The surface this binder covers is a patch of short helices and connecting loops, where acidic side chains lie alongside exposed rings and aliphatic groups. It belongs to a MaoC-like domain-containing protein from Chloroflexota, and our sequence may be just one domain of that protein.

Here is the target: MTIIKEIGDKLPELHKQVTQEQIERYAHASGDFNPIHLDPEFAKLSSFGRIVAHGMLILSFLSEMLTTSFGQSWLENGRLKVRFRSPVHPDDVVTAFGSVTKVTDTDKGHHVACVIGCRNQNGEVVISGEASLYPNSE

And here is the starting binder, a nanobody of 113 residues: QVQLVESGGGLVQPGRSLRLSCAASGYTVSRRAMAWYRQAPGKQRELVASIFRTGLTAYADSVKGRFTISRDNGKNTVYLQMNSLKPEDTAVYYCNVPARDYWGQGTQVTVSS

All the structures and binding outcomes we discuss come from computation, with nothing measured. Residues are numbered sequentially along each chain, without an antibody numbering scheme. Mutations are always in the binder, and each trial is compared with the parent sequence, the best design up to that point.

We begin with Tyr59→Met/Ala99→Gly/Arg100→Tyr. In CDR2, Tyr59 makes a backbone hydrogen bond to target His28. In CDR3, Ala99 rests on target Pro35, and Arg100 has no steady partner. Predicted binding improves, and this becomes the parent sequence. Met59 and Gly99 only graze the target, but Tyr100 lies against Pro35 and hydrogen-bonds to target Asp39. A ring tipped with a hydroxyl suits that pair of neighbours, although we cannot separate its contribution from the other two.

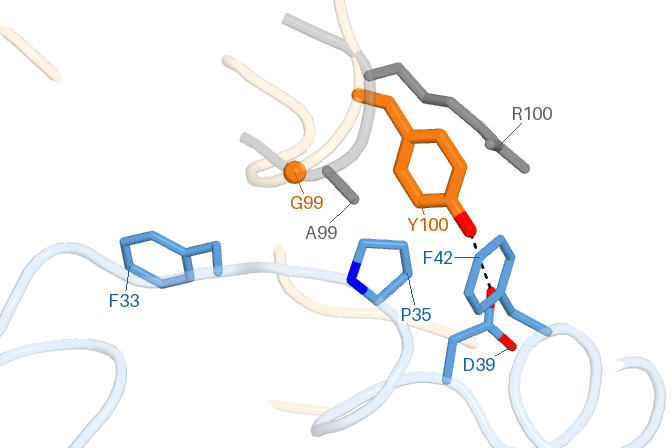
Ala99→Gly/Arg100→Tyr near target Phe33, Pro35, Asp39 and Phe42, with old side chains gray, new ones orange and target residues blue. Throughout, dashed lines are the polar contacts of just the one model drawn; the text follows the consensus of the predictions, so the two can differ.

Next comes Arg31→Asp/Ser50→Pro/Met59→Val. Arg31, in CDR1, brushes target Glu41. In CDR2, Ser50 hydrogen-bonds to target His28, which Met59 just reaches. The prediction classes this mutant as strongly affinity-reducing, and no reliable binding pose emerges. Aspartate may be repelled by Glu41, while proline removes a hydroxyl and could distort the strand.

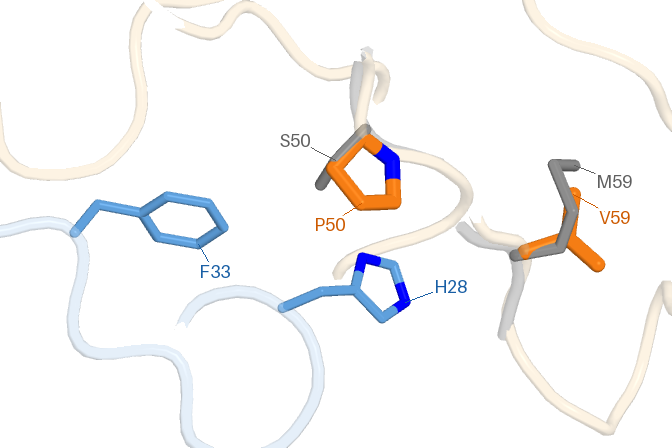
Ser50→Pro/Met59→Val overlaid on the earlier pose, beside target His28 and Phe33.

Now consider Arg53→Trp/Met59→His/Pro98→Ile. Arg53, in CDR2, leans on target Pro40, Met59 skims target His28, and Pro98, in CDR3, sits against target Phe33. With these installed, we expect an inferior binder. Trp53 spreads over target Gln20, Pro40 and Ile51 and hydrogen-bonds to the backbone of target Leu38, while His59 and Ile98 keep the old contacts. But binder Ser50 and Phe52 lose their packing on His28, so the bulky indole may gain its contacts at its neighbours' expense.

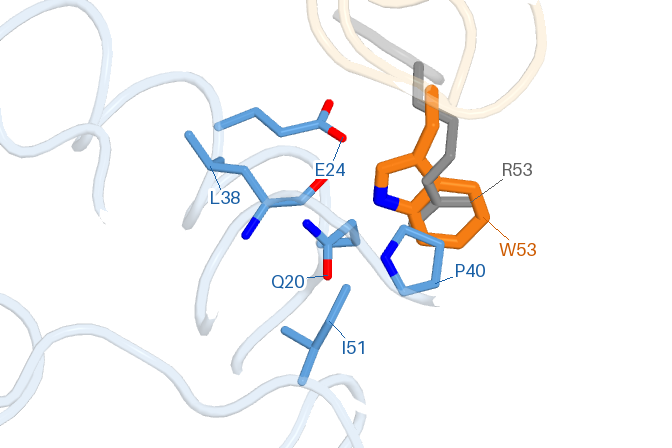
Arg53→Trp among target Gln20, Glu24, Leu38, Pro40 and Ile51.

In Arg32→Ile/Thr54→Ser/Pro98→Leu, we change a CDR1 salt bridge to target Asp39, a CDR2 threonine that touches target Gln20 and hydrogen-bonds to target Glu24, and the proline on target Phe33. Modelled binding is reduced. Ser54 still bonds to Glu24 and Leu98 still meets Phe33, while Ile32 touches target Leu38 and Asp39 but cannot pair with a charge. The missing salt bridge is a plausible cost, as is binder Ser50 letting go of target His28.

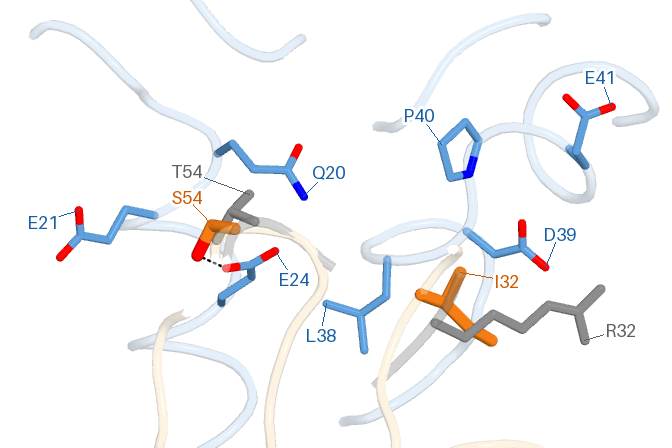
Arg32→Ile/Thr54→Ser with target Gln20, Glu21, Glu24 and Leu38 through Glu41.

The next trial is Phe52→Leu/Gly99→Pro. Phe52, in CDR2, nestles among target Glu24, Ala27, His28, Phe33 and Leu38, whereas Gly99 hardly reaches target Phe33 and Pro35. Computed affinity falls sharply, and the complex cannot be placed with confidence. Leucine may fill the ring's space poorly, and proline may deny CDR3 a shape that glycine allows.

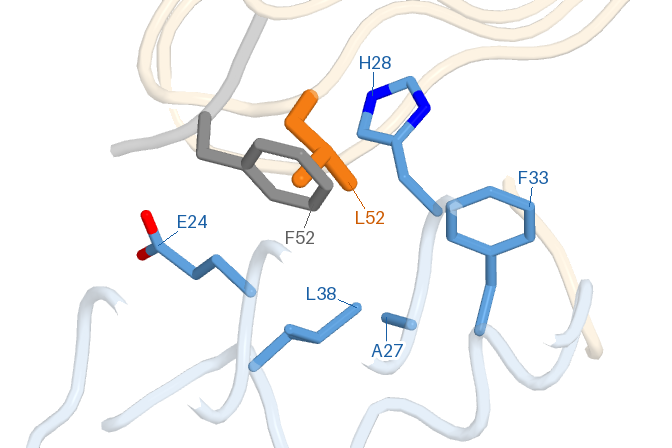
Phe52→Leu beside target Glu24, Ala27, His28, Phe33 and Leu38.

Take Arg31→Ser/Arg32→Trp/Tyr100→Leu. Arg31 lies near target Glu41, while Arg32 and Tyr100 both hold target Asp39, with the tyrosine also covering target Pro35. The predicted result is a far inferior binder with no trustworthy pose. Both polar bonds to Asp39 are removed at once, which probably leaves this acidic edge poorly matched.

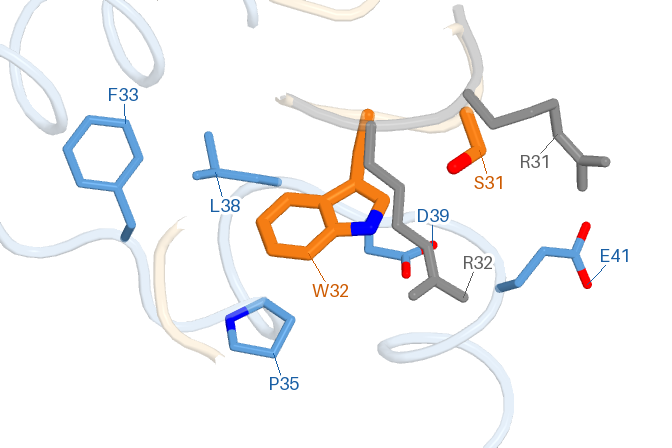
Arg31→Ser/Arg32→Trp near target Phe33, Pro35, Leu38, Asp39 and Glu41.

We turn to Ala58→Tyr/Asp101→Asn. Ala58, in CDR2, touches target His28, and Asp101, in CDR3, makes no lasting contact. Predicted binding improves, so both mutations enter the parent sequence. Tyr58 now lies on His28, and Asn101 remains uninvolved. Binder Arg53 gains hydrogen bonds to target Gln20 and Glu24, while binder Ser50 loses its bond to His28 and framework Leu47 leaves the interface. The larger ring may reseat CDR2, though removing a negative charge could also help against an acidic surface.

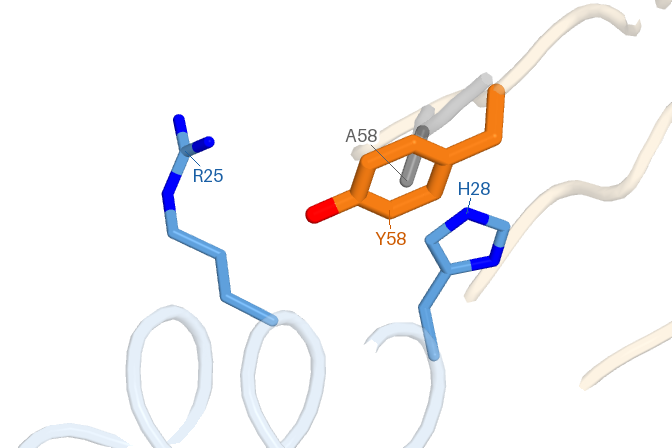
Ala58→Tyr next to target Arg25 and His28.

Then we have Leu56→Phe/Pro98→Trp. Leu56, in CDR2, lies along target Glu24 and Arg25, and Pro98 meets target Phe33. This mutant is predicted to be strongly affinity-reducing, with no dependable pose. Both replacements add large, rigid rings, so crowding is a reasonable guess at either site.

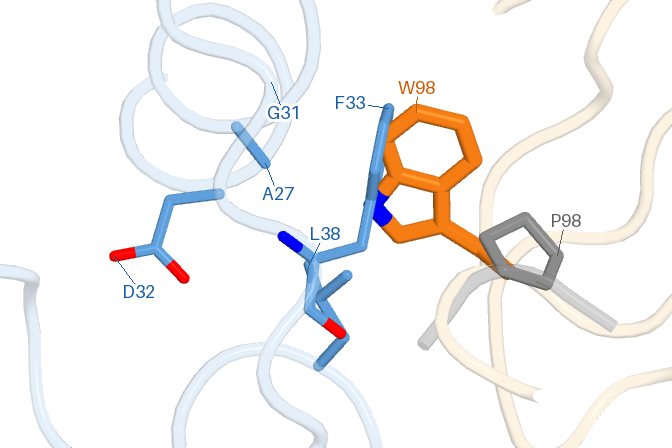
Pro98→Trp overlaid on the earlier pose, with target Ala27, Gly31, Asp32, Phe33 and Leu38.

In Arg31→Pro/Phe52→Leu, the arginine we replace now forms a salt bridge with target Glu41, and the phenylalanine touches target Glu24, His28, Phe33 and Leu38. We expect a much poorer binder. Pro31 makes no steady contact, and Leu52 keeps three partners but falls short of Leu38. Leucine has now appeared here in two heavy losses, suggesting a need for the ring, although proline could also disturb CDR1.

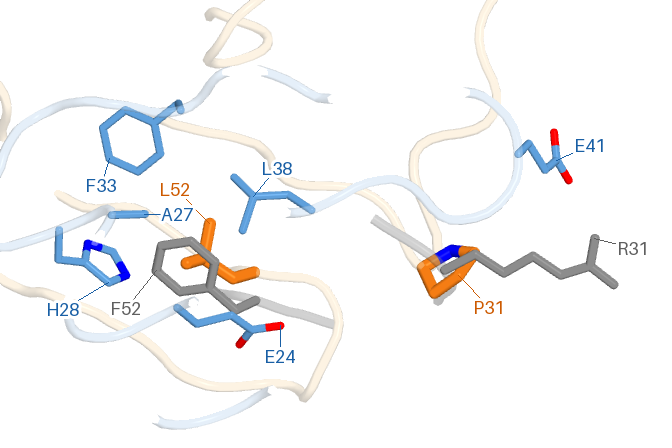
Arg31→Pro/Phe52→Leu with target Glu24, Ala27, His28, Phe33, Leu38 and Glu41.

Next is Arg32→Ile/Thr54→Ser/Gly99→Arg. Arg32 pairs with target Asp39, Thr54 engages target Gln20 and Glu24, and Gly99 makes only glancing contact. Modelled binding drops steeply, and no convincing pose is found. The first two mutations were in an earlier, milder loss, so a long side chain at 99 may add strain, though the parent sequence also differs.

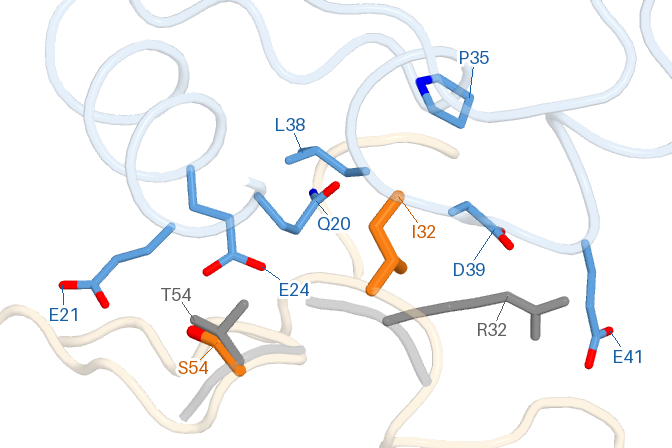
Arg32→Ile/Thr54→Ser overlaid on the earlier pose, near target Gln20, Glu24, Asp39 and Glu41.

Consider Arg32→Ile/Arg53→Gln/Tyr100→Thr. Arg32 and Tyr100 bond to target Asp39, while Arg53 reaches target Gln20, Glu24 and Pro40. The computed classification is strongly affinity-reducing. Ile32 touches target Leu38 and Asp39 without a salt bridge, Gln53 scarcely meets the target, and Thr100 loses contact. Binder Arg31 switches from target Glu41 to Asp39, but that apparently cannot make up for three weakened attachments.

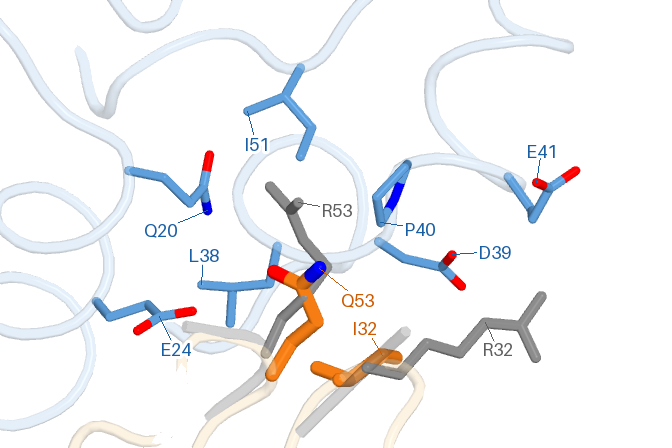
Arg32→Ile/Arg53→Gln with target Gln20, Glu24, Leu38 through Glu41, and Ile51.

With Arg32→Leu/Tyr58→Asn/Pro98→Gly, we alter the partners of target Asp39, His28 and Phe33, respectively. The binder is predicted to be far inferior. Leu32 and Asn58 stay in touch with their partners, but Gly98 all but loses Phe33, and binder Arg53 releases target Gln20. Arg31 again moves over to Asp39, which hints that this carboxylate favors a positive neighbour. Smaller side chains probably also cover the two target rings less well.

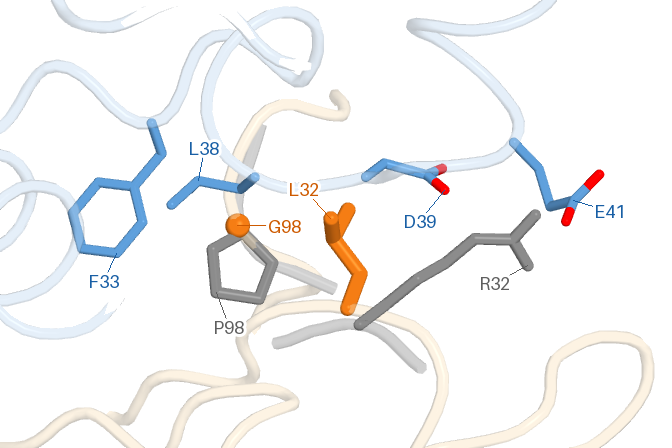
Arg32→Leu/Pro98→Gly beside target Phe33, Leu38, Asp39 and Glu41.

Now we try Phe52→Ile/Arg53→Asp/Gly99→Met. Phe52 occupies the middle of the patch, Arg53 spans target Gln20, Glu24 and Pro40, and Gly99 skims target Phe33 and Pro35. Predicted binding is greatly reduced, leaving no credible pose. Losing the ring, putting an acid near Glu24 and enlarging residue 99 could each be responsible.

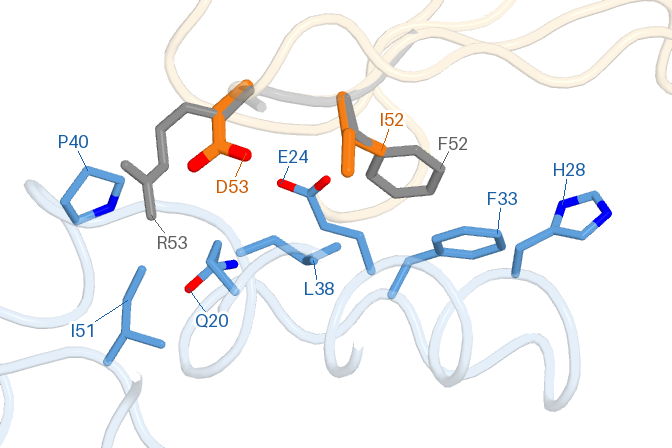
Phe52→Ile/Arg53→Asp overlaid on the earlier pose, with target Gln20, Glu24, His28, Phe33, Leu38 and Pro40.

The pair Arg31→Tyr/Arg53→Leu replaces the salt bridge to target Glu41 and the side chain hydrogen-bonded to target Gln20. This mutant is computed to be about affinity-neutral, and the parent sequence stays. Tyr31 just brushes target Pro40. Leu53 still packs against Gln20 and Pro40 and keeps the backbone bond to target Glu24. Neither positive charge seems essential, and aliphatic packing may be much of what position 53 supplies.

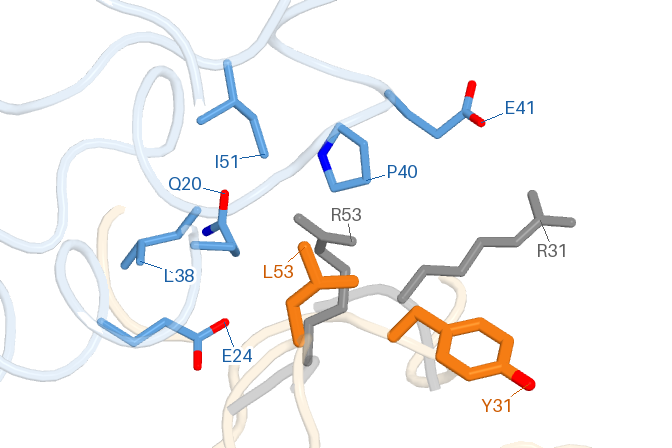
Arg31→Tyr/Arg53→Leu near target Gln20, Glu24, Leu38, Pro40, Glu41 and Ile51.

Next, Arg53→Glu/Pro98→Asp changes the residue between target Gln20 and Pro40 and the one against target Phe33. We expect a much weaker binder, and its pose is unresolved. One new carboxylate would approach target Glu24 and the other a hydrophobic ring, so repulsion and the cost of shedding water are both plausible.

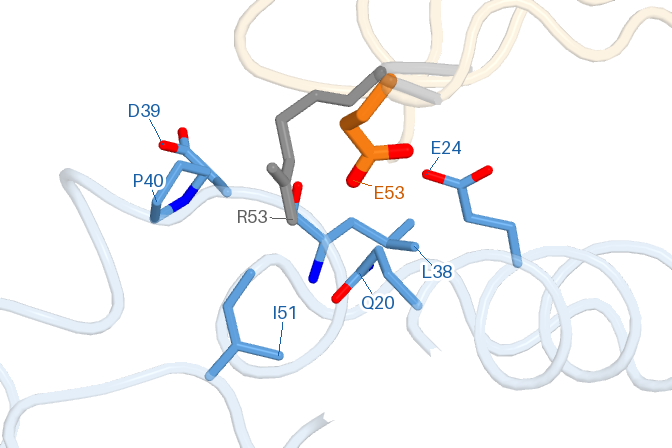
Arg53→Glu overlaid on the earlier pose, among target Gln20, Glu24, Leu38, Asp39, Pro40 and Ile51.

We come to Phe52→Tyr/Thr57→Ile/Pro98→Ile. Phe52 touches target Glu24, His28, Phe33 and Leu38, Thr57 in CDR2 has no regular partner, and Pro98 meets Phe33. Modelled binding improves, and all three join the parent sequence. Tyr52 keeps Glu24 and Leu38 but gives up the two rings, Ile57 stays clear of the target, and Ile98 holds Phe33. Binder Tyr100 adds packing on target Asp39. These contacts do not readily explain the gain, and Ile98 also appeared in an earlier loss.

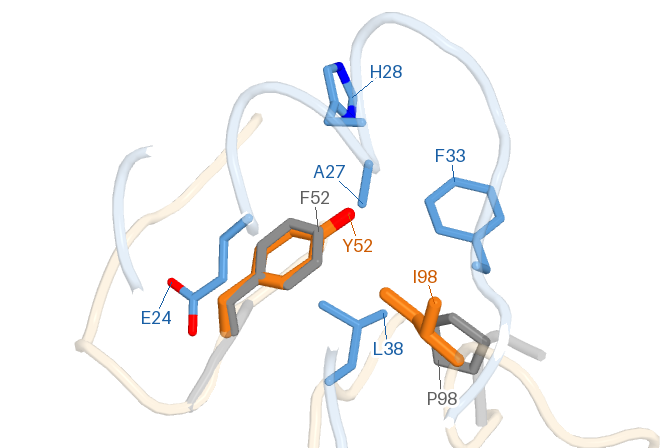
Phe52→Tyr/Pro98→Ile with target Glu24, Ala27, His28, Phe33 and Leu38.

Now look at Arg53→His/Thr54→Leu/Leu56→Ile. These CDR2 residues line the target helix from Gln20 to Arg25, with Arg53 and Thr54 supplying hydrogen bonds. Predicted affinity is strongly reduced. His53 only grazes target Glu24, Leu54 keeps just Gln20, and Ile56 shifts to target Glu21. The hydrogen bonds are gone, including the one from the threonine hydroxyl, which probably loosens the loop's hold on the helix.

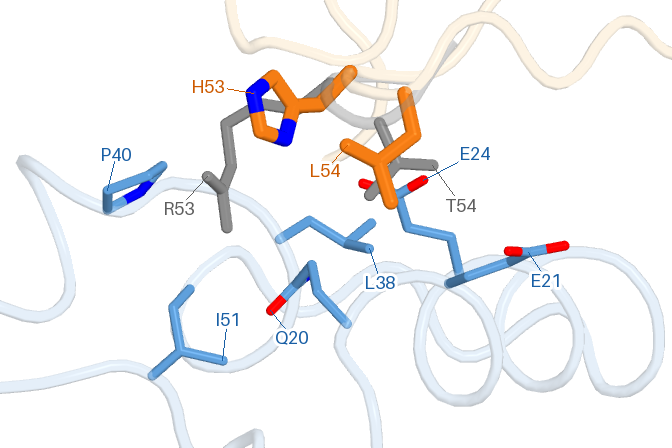
Arg53→His/Thr54→Leu near target Gln20, Glu21, Glu24, Leu38, Pro40 and Ile51.

The best design overall therefore carries Phe52→Tyr/Thr57→Ile/Ala58→Tyr/Tyr59→Met/Pro98→Ile/Ala99→Gly/Arg100→Tyr/Asp101→Asn. It is predicted to bind far better than the starting nanobody, with a confidently modelled interface.

Here is its sequence: QVQLVESGGGLVQPGRSLRLSCAASGYTVSRRAMAWYRQAPGKQRELVASIYRTGLIYMADSVKGRFTISRDNGKNTVYLQMNSLKPEDTAVYYCNVIGYNYWGQGTQVTVSS

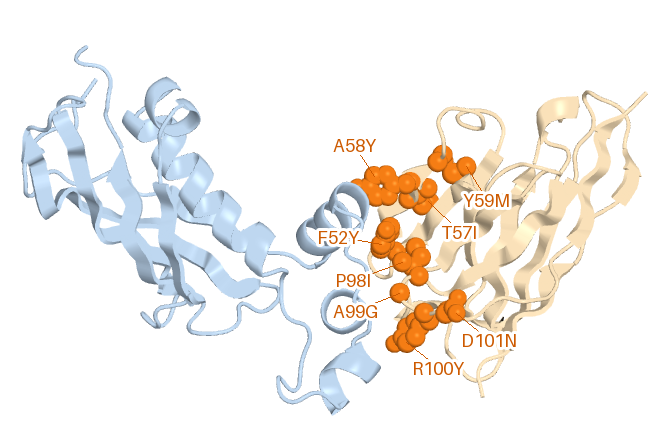
The whole final complex, with the target pale blue, the binder pale orange and side chains that differ from the start as orange spheres.

So what does this target want from a binder? Remembering that mutations always came in groups, we can say what the predictions favor. At the target's acidic edge, they favor binder Arg32 pairing with Asp39 and Glu41, and Tyr100 covering Pro35 while bonding to Asp39. Binder Arg31 adds a salt bridge but appears more replaceable. Along the target helix, they favor Thr54 bonding to Glu24, Leu56 against Glu24 and Arg25, and arginine or leucine at 53, between target Gln20 and Pro40.

In the middle, the predictions favor an aromatic ring at binder position 52 against target Glu24 and Leu38, tyrosine at 58 on target His28, and a moderate hydrophobic side chain at 98 on target Phe33, followed by glycine at 99. They argue against acids at 31, 53 or 98, hydrophobic replacements for Arg32, aliphatic replacements at 52, tryptophan at 53 or 98, and proline or long side chains at 99.